A nanobody against a DUF1048 protein from Weissella

The target is a DUF1048 domain-containing protein from Weissella, or possibly one domain of it. Its site is mostly helical, with acidic side chains surrounding a hydrophobic patch. The binder is a nanobody with binding loops CDR1, CDR2 and CDR3.

Target sequence: MNLMNTFTKQLNEKKEYRAMVKRAEKLPADYFHAFKAIQSYAFTMGTIDWHLFDDVIDLLELGAAEQKPVKMIVGDDVAAFVDELIGEDRYDWQAKYRQRLNDYFKNR

Starting nanobody: DVQLQASGGGSVQAGGSLRLSCVASQNISIIRMTGWYRQVPGSQRERVALIFGDNAGVAGSVEGRFTISRDNAKNSIYLQMNNLKPEDSAVYYCRARRRKIYWGQGTQVTVSS

Co-folded model of the target and the binder:
């Protein structure tokens, strides 16, 4: 494993993430608020790959250009839409919180 | 995994039409987010069109000229390109996203004035 390549990759990921957030902030207000709600849900559900947010922004931009209401862009079951994008690559928060609870009682 | 095979590119004169096709290796009905992107050498790929479920949209630069559609029975995604302009010349890539992003191999579109 090349340590310099790993370090450079982490810096590029931070730059790309910040660029994505700035892109989302340019959405009209209703669409930006929808993006924030989706982002919060996805992180709560443990998404690892934040690049799915570029896809969400793409969809919102196209719908906003046609002045479509957000519901018509992402559908009635927005959670199901986001779950499909997240897929199986997610952090298991439930396992982590279970472990934290058990650990508390181990250290009396 | 999903394999995507893009076709239908070619050379046309300005004002002409082309229909791009993208055939998926798996049942595409379970993949709700699909689209077309294009790239000229030295530039980043840019979004041209997306479908999510029954909702479809195209980039402003091609609005009124391009239409995206899909046929789940044929596992295919289409891009109908009308009134083509030289600035539409690019390699066109289909893309599908479910858990991973899958790209087709690209098909060249060349529009001469």
């Amino acid at each position: 494993m090349n340590l310099m390549n790993t370090f450079t990759k982490q810096l590029n990921e931070k730059k790309e993430y910040r660029a994505m957030v700035k892109r989302a902030e340019k959405l009209p207000a209703d669409y930006f608020h929808a993006f924030k709600a989706i982002q919060s849900y996805a992180f709560t559900m443990g998404t690892i790959d934040w690049h799915l947010f570029d896809d969400v922004i793409d969809l919102l931009e196209l719908g906003a250009a046609e002045q479509k209401p957000v519901k018509m862009i992402v559908g009635d079951d927005v959670a199901a839409f986001v779950d499909e994008l997240i897929g199986e690559d997610r952090y298991d928060w439930q396992a982590k919180y279970r472990q934290r609870l058990n650990d508390y009682f181990k250290n009396r | 995994d999903v394999q995507l095979q893009a076709s239908g590119g070619g050379s046309v004169q300005a004002g002409g039409s082309l229909r791009l096709s993208c055939v998926a290796s798996q049942n595409i009905s379970i993949i709700r987010m699909t689209g077309w992107y294009r790239q000229v050498p030295g530039s980043q790929r840019e979004r041209v069109a997306l479908i999510f479920g029954d909702n479809a949209g195209v980039a402003g630069s091609v609005e009124g000229r391009f239409t995206i559609s899909r046929d789940n029975a044929k596992n295919s995604i289409y891009l109908q390109m009308n009134n083509l302009k030289p600035e539409d010349s690019a390699v066109y890539y289909c893309r599908a996203r479910r858990r991973k992003i899958y790209w087709g191999q690209g098909t060249q579109v060349t529009v001469s004035s």

All structures and outcomes here are computed, not measured. Numbering is sequential along each chain and follows no antibody scheme. Every substitution is in the binder, and each trial builds on the best design so far, initially the starting nanobody.

Trial 1 changes Arg32 to Asn, Leu50 to Ile, Val58 to Phe and Arg95 to Tyr, for a large loss of predicted affinity. Arg32 in CDR1 and Arg95 in CDR3 form salt bridges with the target's Glu84 and Asp55, which neutral replacements cannot do. The variant has no reliable pose, so any explanation is inferred from the old contacts.

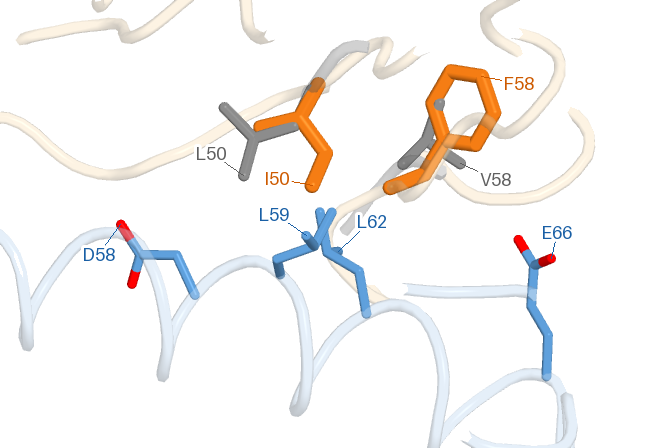
Leu50 to Ile and Val58 to Phe on the earlier pose, near target Asp58, Leu59, Leu62 and Glu66, with old side chains gray, new ones orange and target residues blue. In every panel, a dashed line is a polar contact in that particular model; the discussion ignores those that don't recur across predictions.

Trial 2 changes Ile30 to Ser, Met33 to Gly, Ala56 to Thr and Arg99 to Gly. Predicted affinity diminishes. The glycines remove CDR1 packing against the target's Asp55, Leu59 and Phe81 and a CDR3 salt bridge to its Glu88. The new pose is uncertain, and no single substitution can be blamed.

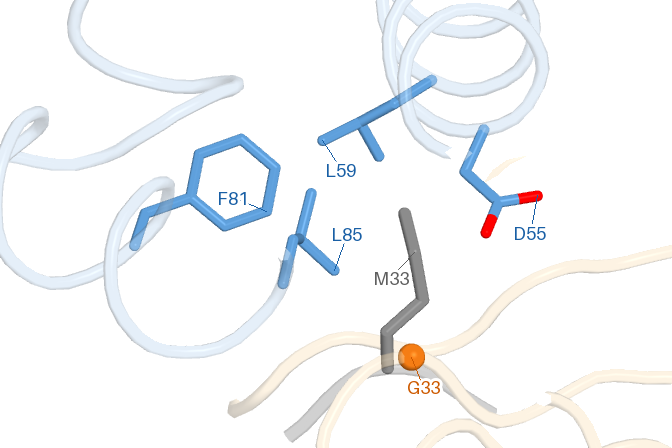
Met33 to Gly on the earlier pose, near target Asp55, Leu59 and Phe81.

Trial 3, with Ile30 to Leu, Leu50 to Phe, Phe52 to Thr and Arg95 to Phe, probably gives a much worse binder, by prediction. In CDR2, Leu50 rests on the target's Asp58 and Leu62, and Phe52 on its Leu59, Val74 and Phe81. Redistributing this bulk while removing Arg95's charge may spoil the fit, and no convincing pose emerges.

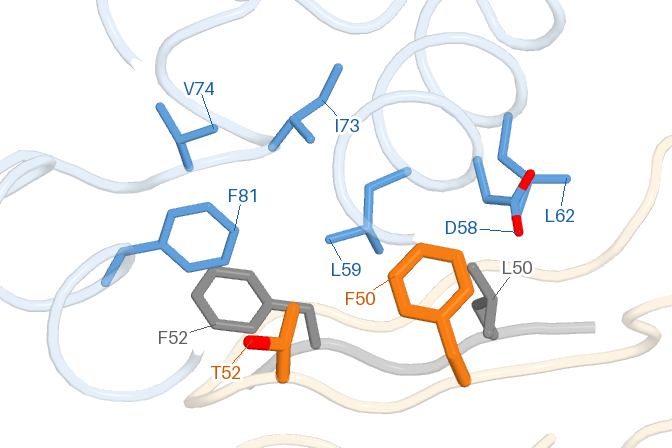
Phe52 to Thr and Leu50 to Phe, near target Leu59, Leu62, Val74 and Phe81.

Trial 4 changes Arg32 to Tyr, Met33 to Tyr, Asn55 to Asp and Val58 to Ala. The variant is predicted to bind far more weakly. Its placement is unresolved, but it trades Arg32's salt bridge and the flexible Met33 for rigid rings, and adds negative charge to CDR2 facing an acidic target.

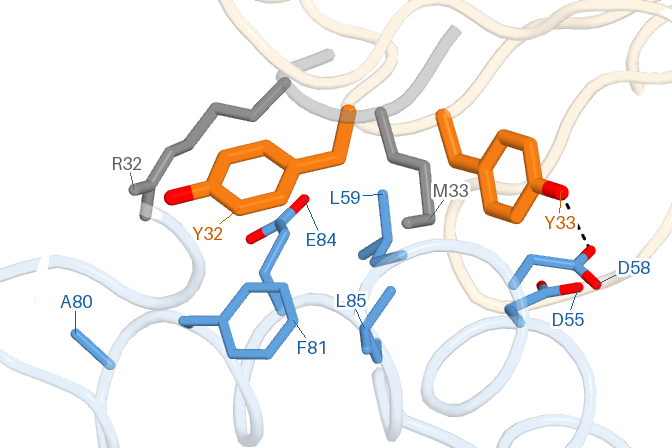
Met33 to Tyr and Arg32 to Tyr, near target Asp55, Leu59, Phe81 and Glu84.

Trial 5 combines Leu50 to Ile, Asn55 to Gln and Arg95 to Asn, with a steep loss of predicted affinity. Asn55 hydrogen-bonds to the backbone of the target's Met72, and glutamine lengthens that reach. The lost Arg95 salt bridge may matter more, though there is no dependable pose to check.

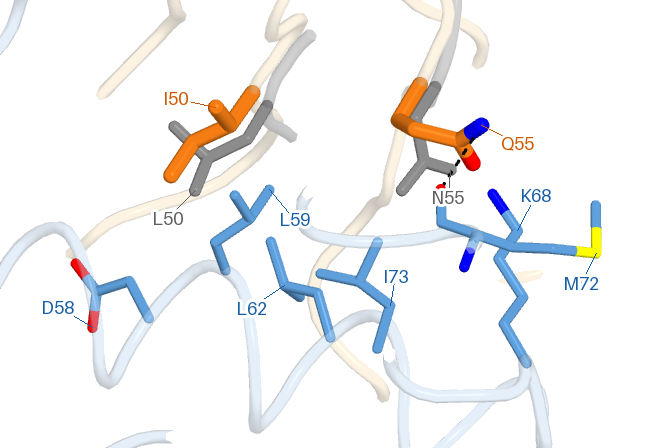
Asn55 to Gln and Leu50 to Ile, near target Asp58, Leu62, Lys68 and Met72.

Trial 6 changes Ile30 to Val, Asn55 to Asp, Arg95 to Ile and Arg97 to Lys. Modelled affinity falls sharply. Arg97 in CDR3 bridges the target's Asp49 and Asp55 and lies against its Leu52. Lysine keeps the charge but lacks the broad guanidinium group suited to such bridging. The complex remains ill-defined.

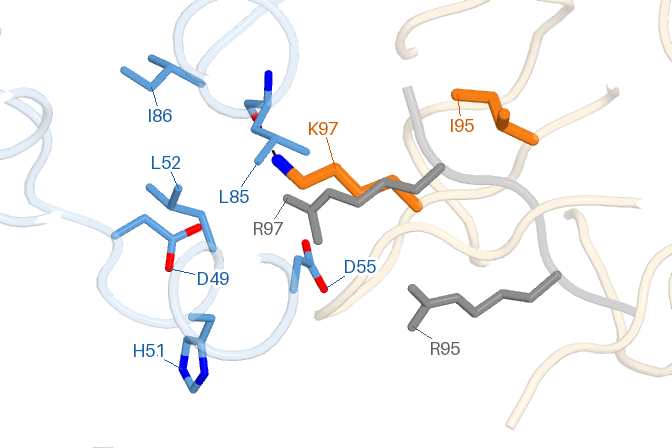
Arg97 to Lys and Arg95 to Ile, near target Asp49, Leu52 and Asp55.

Trial 7, with Phe52 to Tyr, Gly57 to Asn and Arg97 to Tyr, is expected to give a much worse binder. It adds a hydroxyl beside the target's hydrophobic patch, enlarges a CDR2 residue that only grazes the target, and removes Arg97's charge. With no settled pose, their effects cannot be separated.

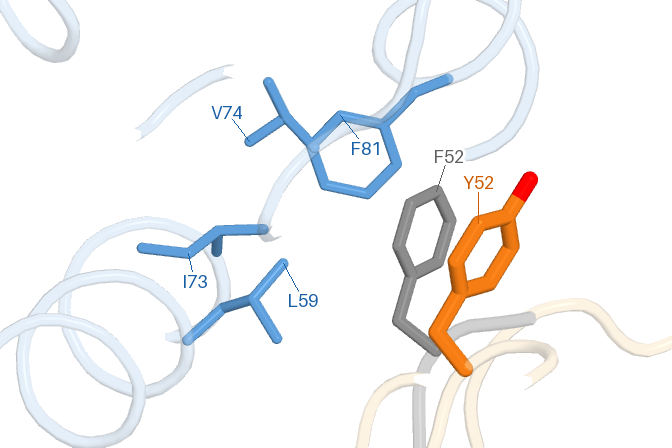
Phe52 to Tyr on the earlier pose, near target Leu59, Val74 and Phe81.

Trial 8 changes Ile30 to Trp, Leu50 to Tyr, Val58 to Ser and Arg98 to Lys. This variant is a far weaker binder in the predictions. Ile30 and Val58 hardly meet the target, while Arg98 leans on its Glu84. Tyrosine may not fit where Leu50 meets the target's helix, but the pose is too doubtful to tell.

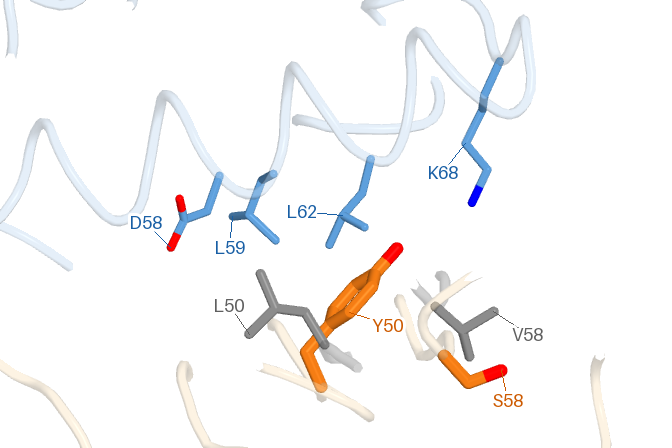
Leu50 to Tyr and Val58 to Ser, near target Asp58, Leu59 and Leu62.

Trial 9 combines Phe52 to Trp, Gly57 to Val, Val58 to Met and Arg97 to Tyr, for a loss of predicted affinity. CDR2 grows bulkier, and CDR3 again gives up Arg97's salt bridges, a plausible cost. No trustworthy pose results.

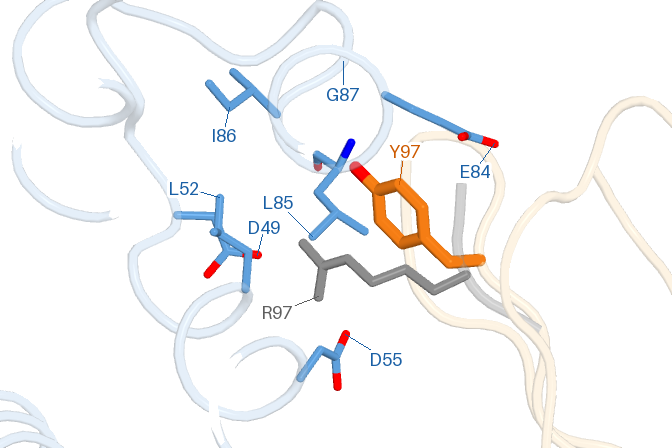
Arg97 to Tyr on the earlier pose, near target Asp49, Leu52 and Asp55.

Trial 10 changes Met33 to Asn, Gly57 to Trp, Arg95 to Tyr and Arg99 to Lys. Computed affinity declines. A polar amide replaces methionine beside the target's Leu59 and Phe81, and the target's Asp55 loses a charged partner. Either could contribute, but the binder's position is uncertain.

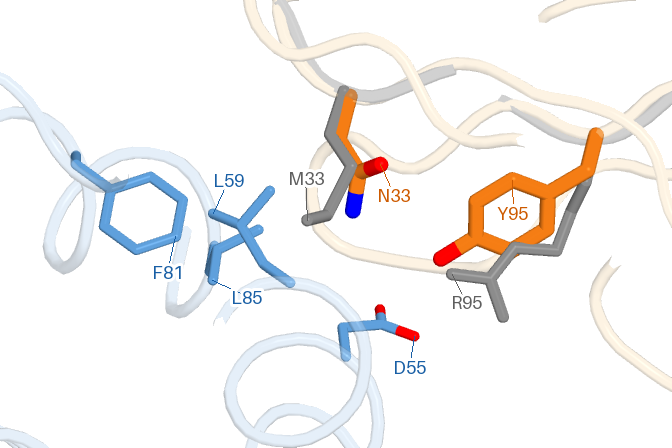
Met33 to Asn and Arg95 to Tyr on the earlier pose, near target Asp55, Leu59 and Phe81.

Trial 11, with Arg32 to Tyr, Ala56 to Tyr, Arg95 to Lys and Arg99 to Asn, is predicted to make a much worse binder. The charges paired with the target's Glu84 and Glu88 disappear, and a ring is added where Ala56's backbone bonds to its Lys68. Keeping a positive charge at position 95 is not enough to preserve a clear pose.

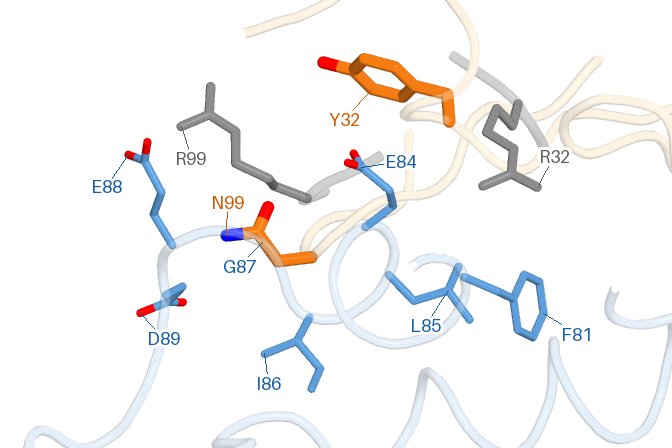
Arg99 to Asn and Arg32 to Tyr, near target Glu84, Gly87 and Glu88.

Trial 12 changes Ile30 to Phe, Arg32 to Pro, Asn55 to Gln and Arg98 to Lys. The variant is predicted to bind more weakly. Pro32 touches the target's Glu84 without a salt bridge, and neither Phe30 nor Lys98 holds a lasting contact. Gln55 bonds to the target's Lys68 instead of its Met72 backbone. Packing on the target's Phe81 and Val74 also thins, suggesting a looser fit.

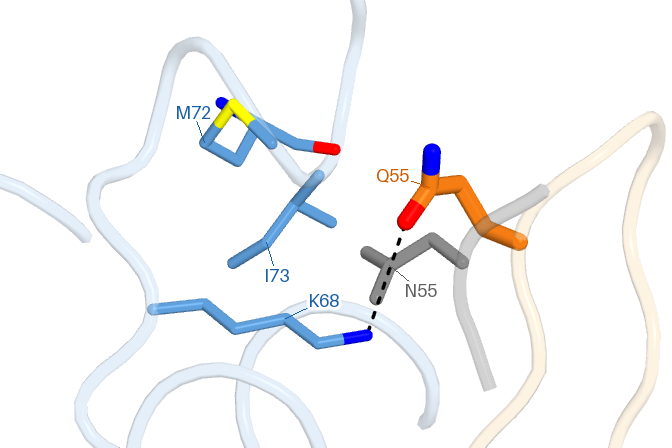
Asn55 to Gln, near target Lys68, Met72 and Ile73.

Trial 13 combines Phe52 to Gln, Ala56 to Val and Arg99 to Tyr, for a gain in predicted affinity. The binder shifts on the target. Gln52 packs on the target's Phe81 and Leu85, while Val56 brushes its Leu59 and gives up the bond to its Lys68. Tyr99 replaces the salt bridge to the target's Glu88 with packing and a hydrogen bond at its Asp89. Arg32 trades its own salt bridge for bonds to the backbone of the target's Leu85 and Ile86. The new seating may matter more than any one side chain, and all three substitutions carry forward.

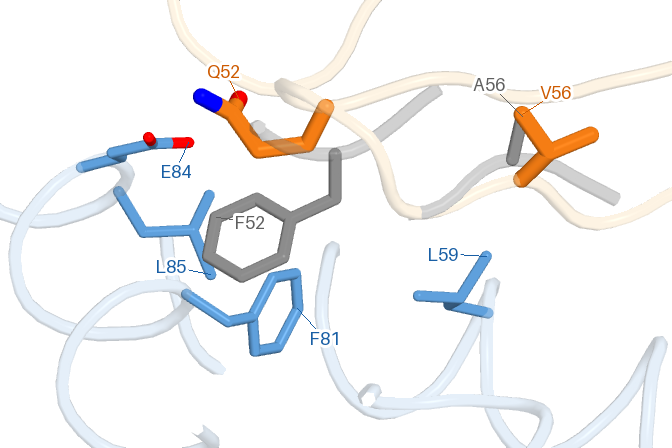
Phe52 to Gln and Ala56 to Val, with the old binder laid onto the new pose, near target Leu59, Phe81 and Leu85.

Trial 14 changes Ile31 to Asn, Asn55 to Thr, Gly57 to Leu and Val58 to Tyr. Predicted affinity improves. Leu57 covers the target's Leu59, Leu62 and Ile73, hydrophobic surface that glycine scarcely reached, which is a likely source of the gain. In the shifted pose Asn55 bonded to the backbone of the target's Ile73 and Val74; Thr55 keeps the Ile73 bond and packs against that residue. Asn31 and Tyr58 only skim the target, and framework Tyr37 regains a hydrogen bond to the target's Asp58. All four substitutions are kept.

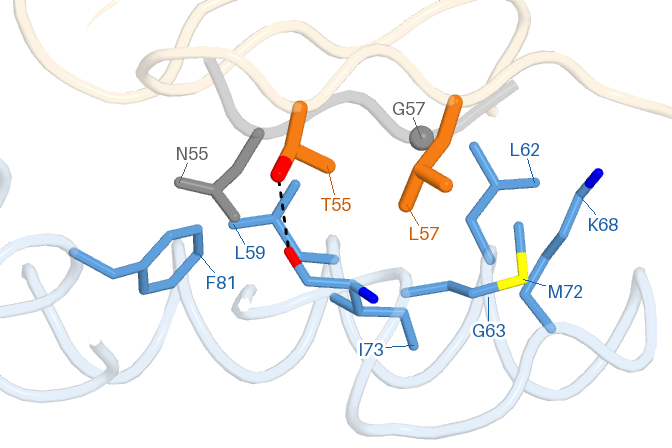
Asn55 to Thr and Gly57 to Leu, near target Leu59, Leu62 and Ile73.

Trial 15, with Ile28 to Leu, Ser29 to Asp, Met33 to Gly and Gly53 to Leu, is expected to give a better binder. Where glycine barely reached, Leu53 in CDR2 packs on the target's Ala80, Phe81 and Glu84 and bonds to Glu84 through its backbone. Gly33 exchanges methionine's packing for a backbone hydrogen bond to the target's Asp55, and framework Arg70 gains a salt bridge to its Glu84. Positions 28 and 29 make no steady contact. Gly33 also appeared in trial 2, so its value may depend on the pose and its neighbours. This becomes the best design so far.

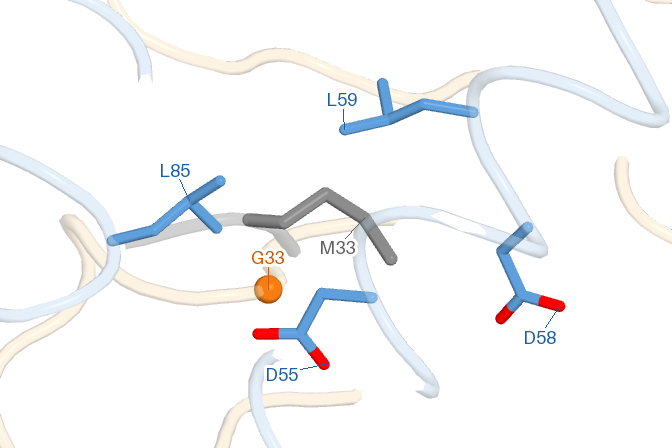
Met33 to Gly, near target Asp55, Asp58, Leu59 and Leu85.

Trial 16 changes Arg32 to Tyr, Leu57 to Glu, Lys100 to Leu and Ile101 to Tyr. The variant is modelled as a far weaker binder, with no firm pose. Tyrosine cannot keep the salt bridge Arg32 now makes with the target's Asp89, and Glu57 would put charge on the hydrophobic patch. The CDR3 substitutions alter contacts with the target's His51 and Asp54.

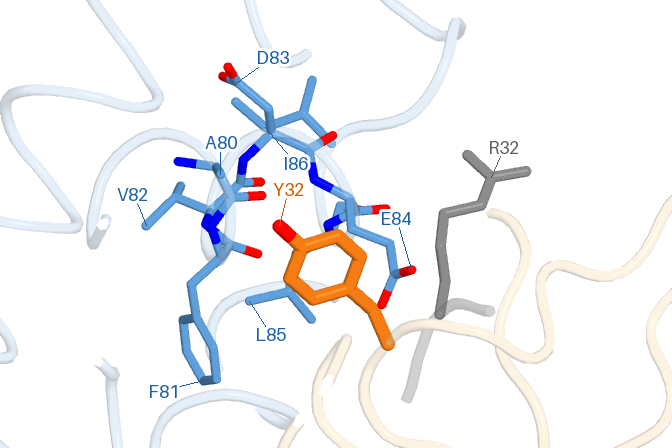
Arg32 to Tyr on the earlier pose, near target Glu84, Leu85 and Ile86.

Trial 17 combines Tyr58 to Trp, Arg95 to Glu and Arg98 to Trp, for a large loss of predicted affinity. Arg95 now pairs with the target's Asp55 and Asp58, which would presumably repel glutamate. Arg98's salt bridge to the target's Asp89 is also forfeited, and the pose becomes unreliable.

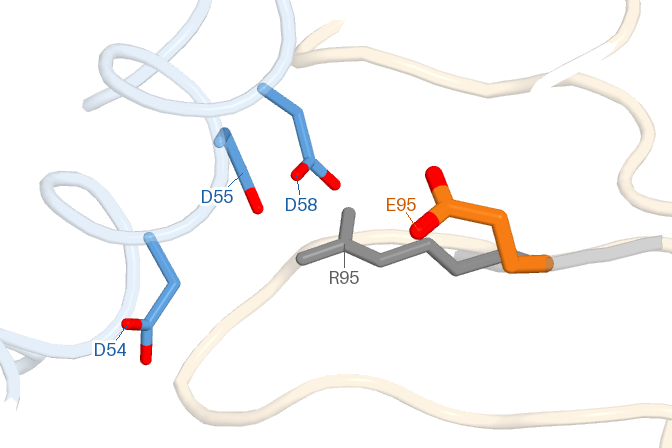
Arg95 to Glu on the earlier pose, near target Asp54, Asp55 and Asp58.

Trial 18 changes Tyr58 to Phe, Arg95 to Leu and Tyr99 to Arg. Computed affinity drops steeply. Leucine cannot pair with the target's aspartates, and restoring Arg99 removes a ring that lies along its Ile48, Asp49 and Asp89. Both may contribute, though no clear pose confirms it.

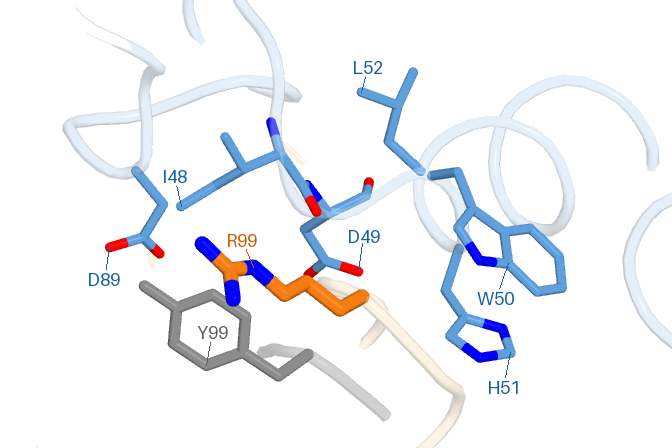
Tyr99 to Arg on the earlier pose, near target Ile48, Asp49 and Asp89.

Trial 19, with Leu53 to Ser, Thr55 to Asn and Tyr99 to Phe, is predicted to give a much worse binder. Ser53 still bonds to the target's Glu84 but no longer covers its Ala80, while Asn55 resumes its earlier contacts. Phe99, lacking the hydroxyl, only grazes the target's Asp49 and Asp89, and Arg32 loses its hold on the target's Ile86 and Asp89. This suggests that the tyrosine helps anchor that loop, although its effect is not isolated.

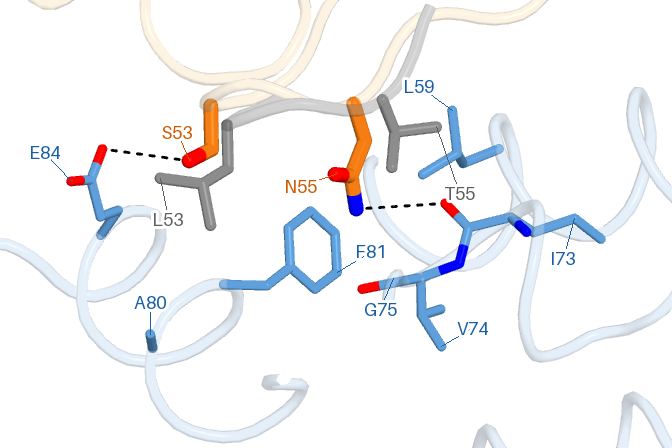
Thr55 to Asn and Leu53 to Ser, near target Ile73, Val74, Ala80, Phe81 and Glu84.

The best design overall comes from trial 15 and carries the substitutions of trials 13, 14 and 15. It is predicted to bind far better than the starting nanobody, with a confidently modelled interface.

Final nanobody: DVQLQASGGGSVQAGGSLRLSCVASQNLDINRGTGWYRQVPGSQRERVALIQLDTVLYAGSVEGRFTISRDNAKNSIYLQMNNLKPEDSAVYYCRARRYKIYWGQGTQVTVSS

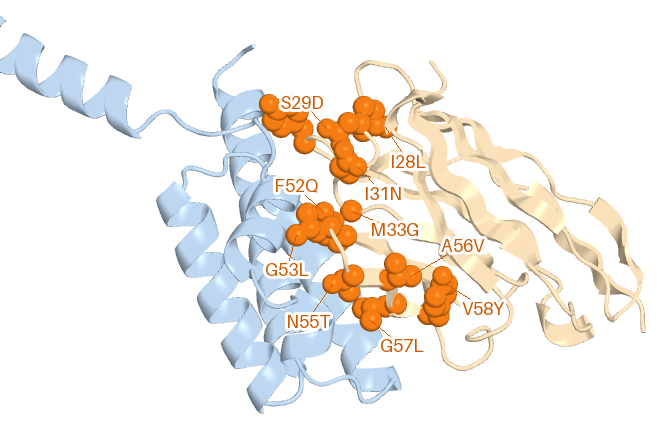
The final complex, with the target pale blue, the binder pale orange and side chains that differ from the start as orange spheres.

The predictions favor a binder that meets this target's acidic residues with arginine. Arg95 and Arg97 engage the target's Asp49, Asp55 and Asp58, Arg32 and Arg98 its Asp89, and framework Arg47 and Arg70 its Asp58, Glu61 and Glu84. At position 99 they favor tyrosine, which can both pack and hydrogen-bond.

Over the target's hydrophobic patch, from Leu59 and Leu62 to Ile73 and Phe81, they favor leucines at binder positions 50, 53 and 57, accompanied by the polar Gln52 and Thr55. Glycine at position 33 lets the backbone meet the target's Asp55.

The predictions disfavor replacing Arg32, Arg95 or Arg97, placing acids at positions 55, 57 or 95, and putting aromatic rings at position 50. Because every trial changes several residues together, these preferences are inferences from combinations.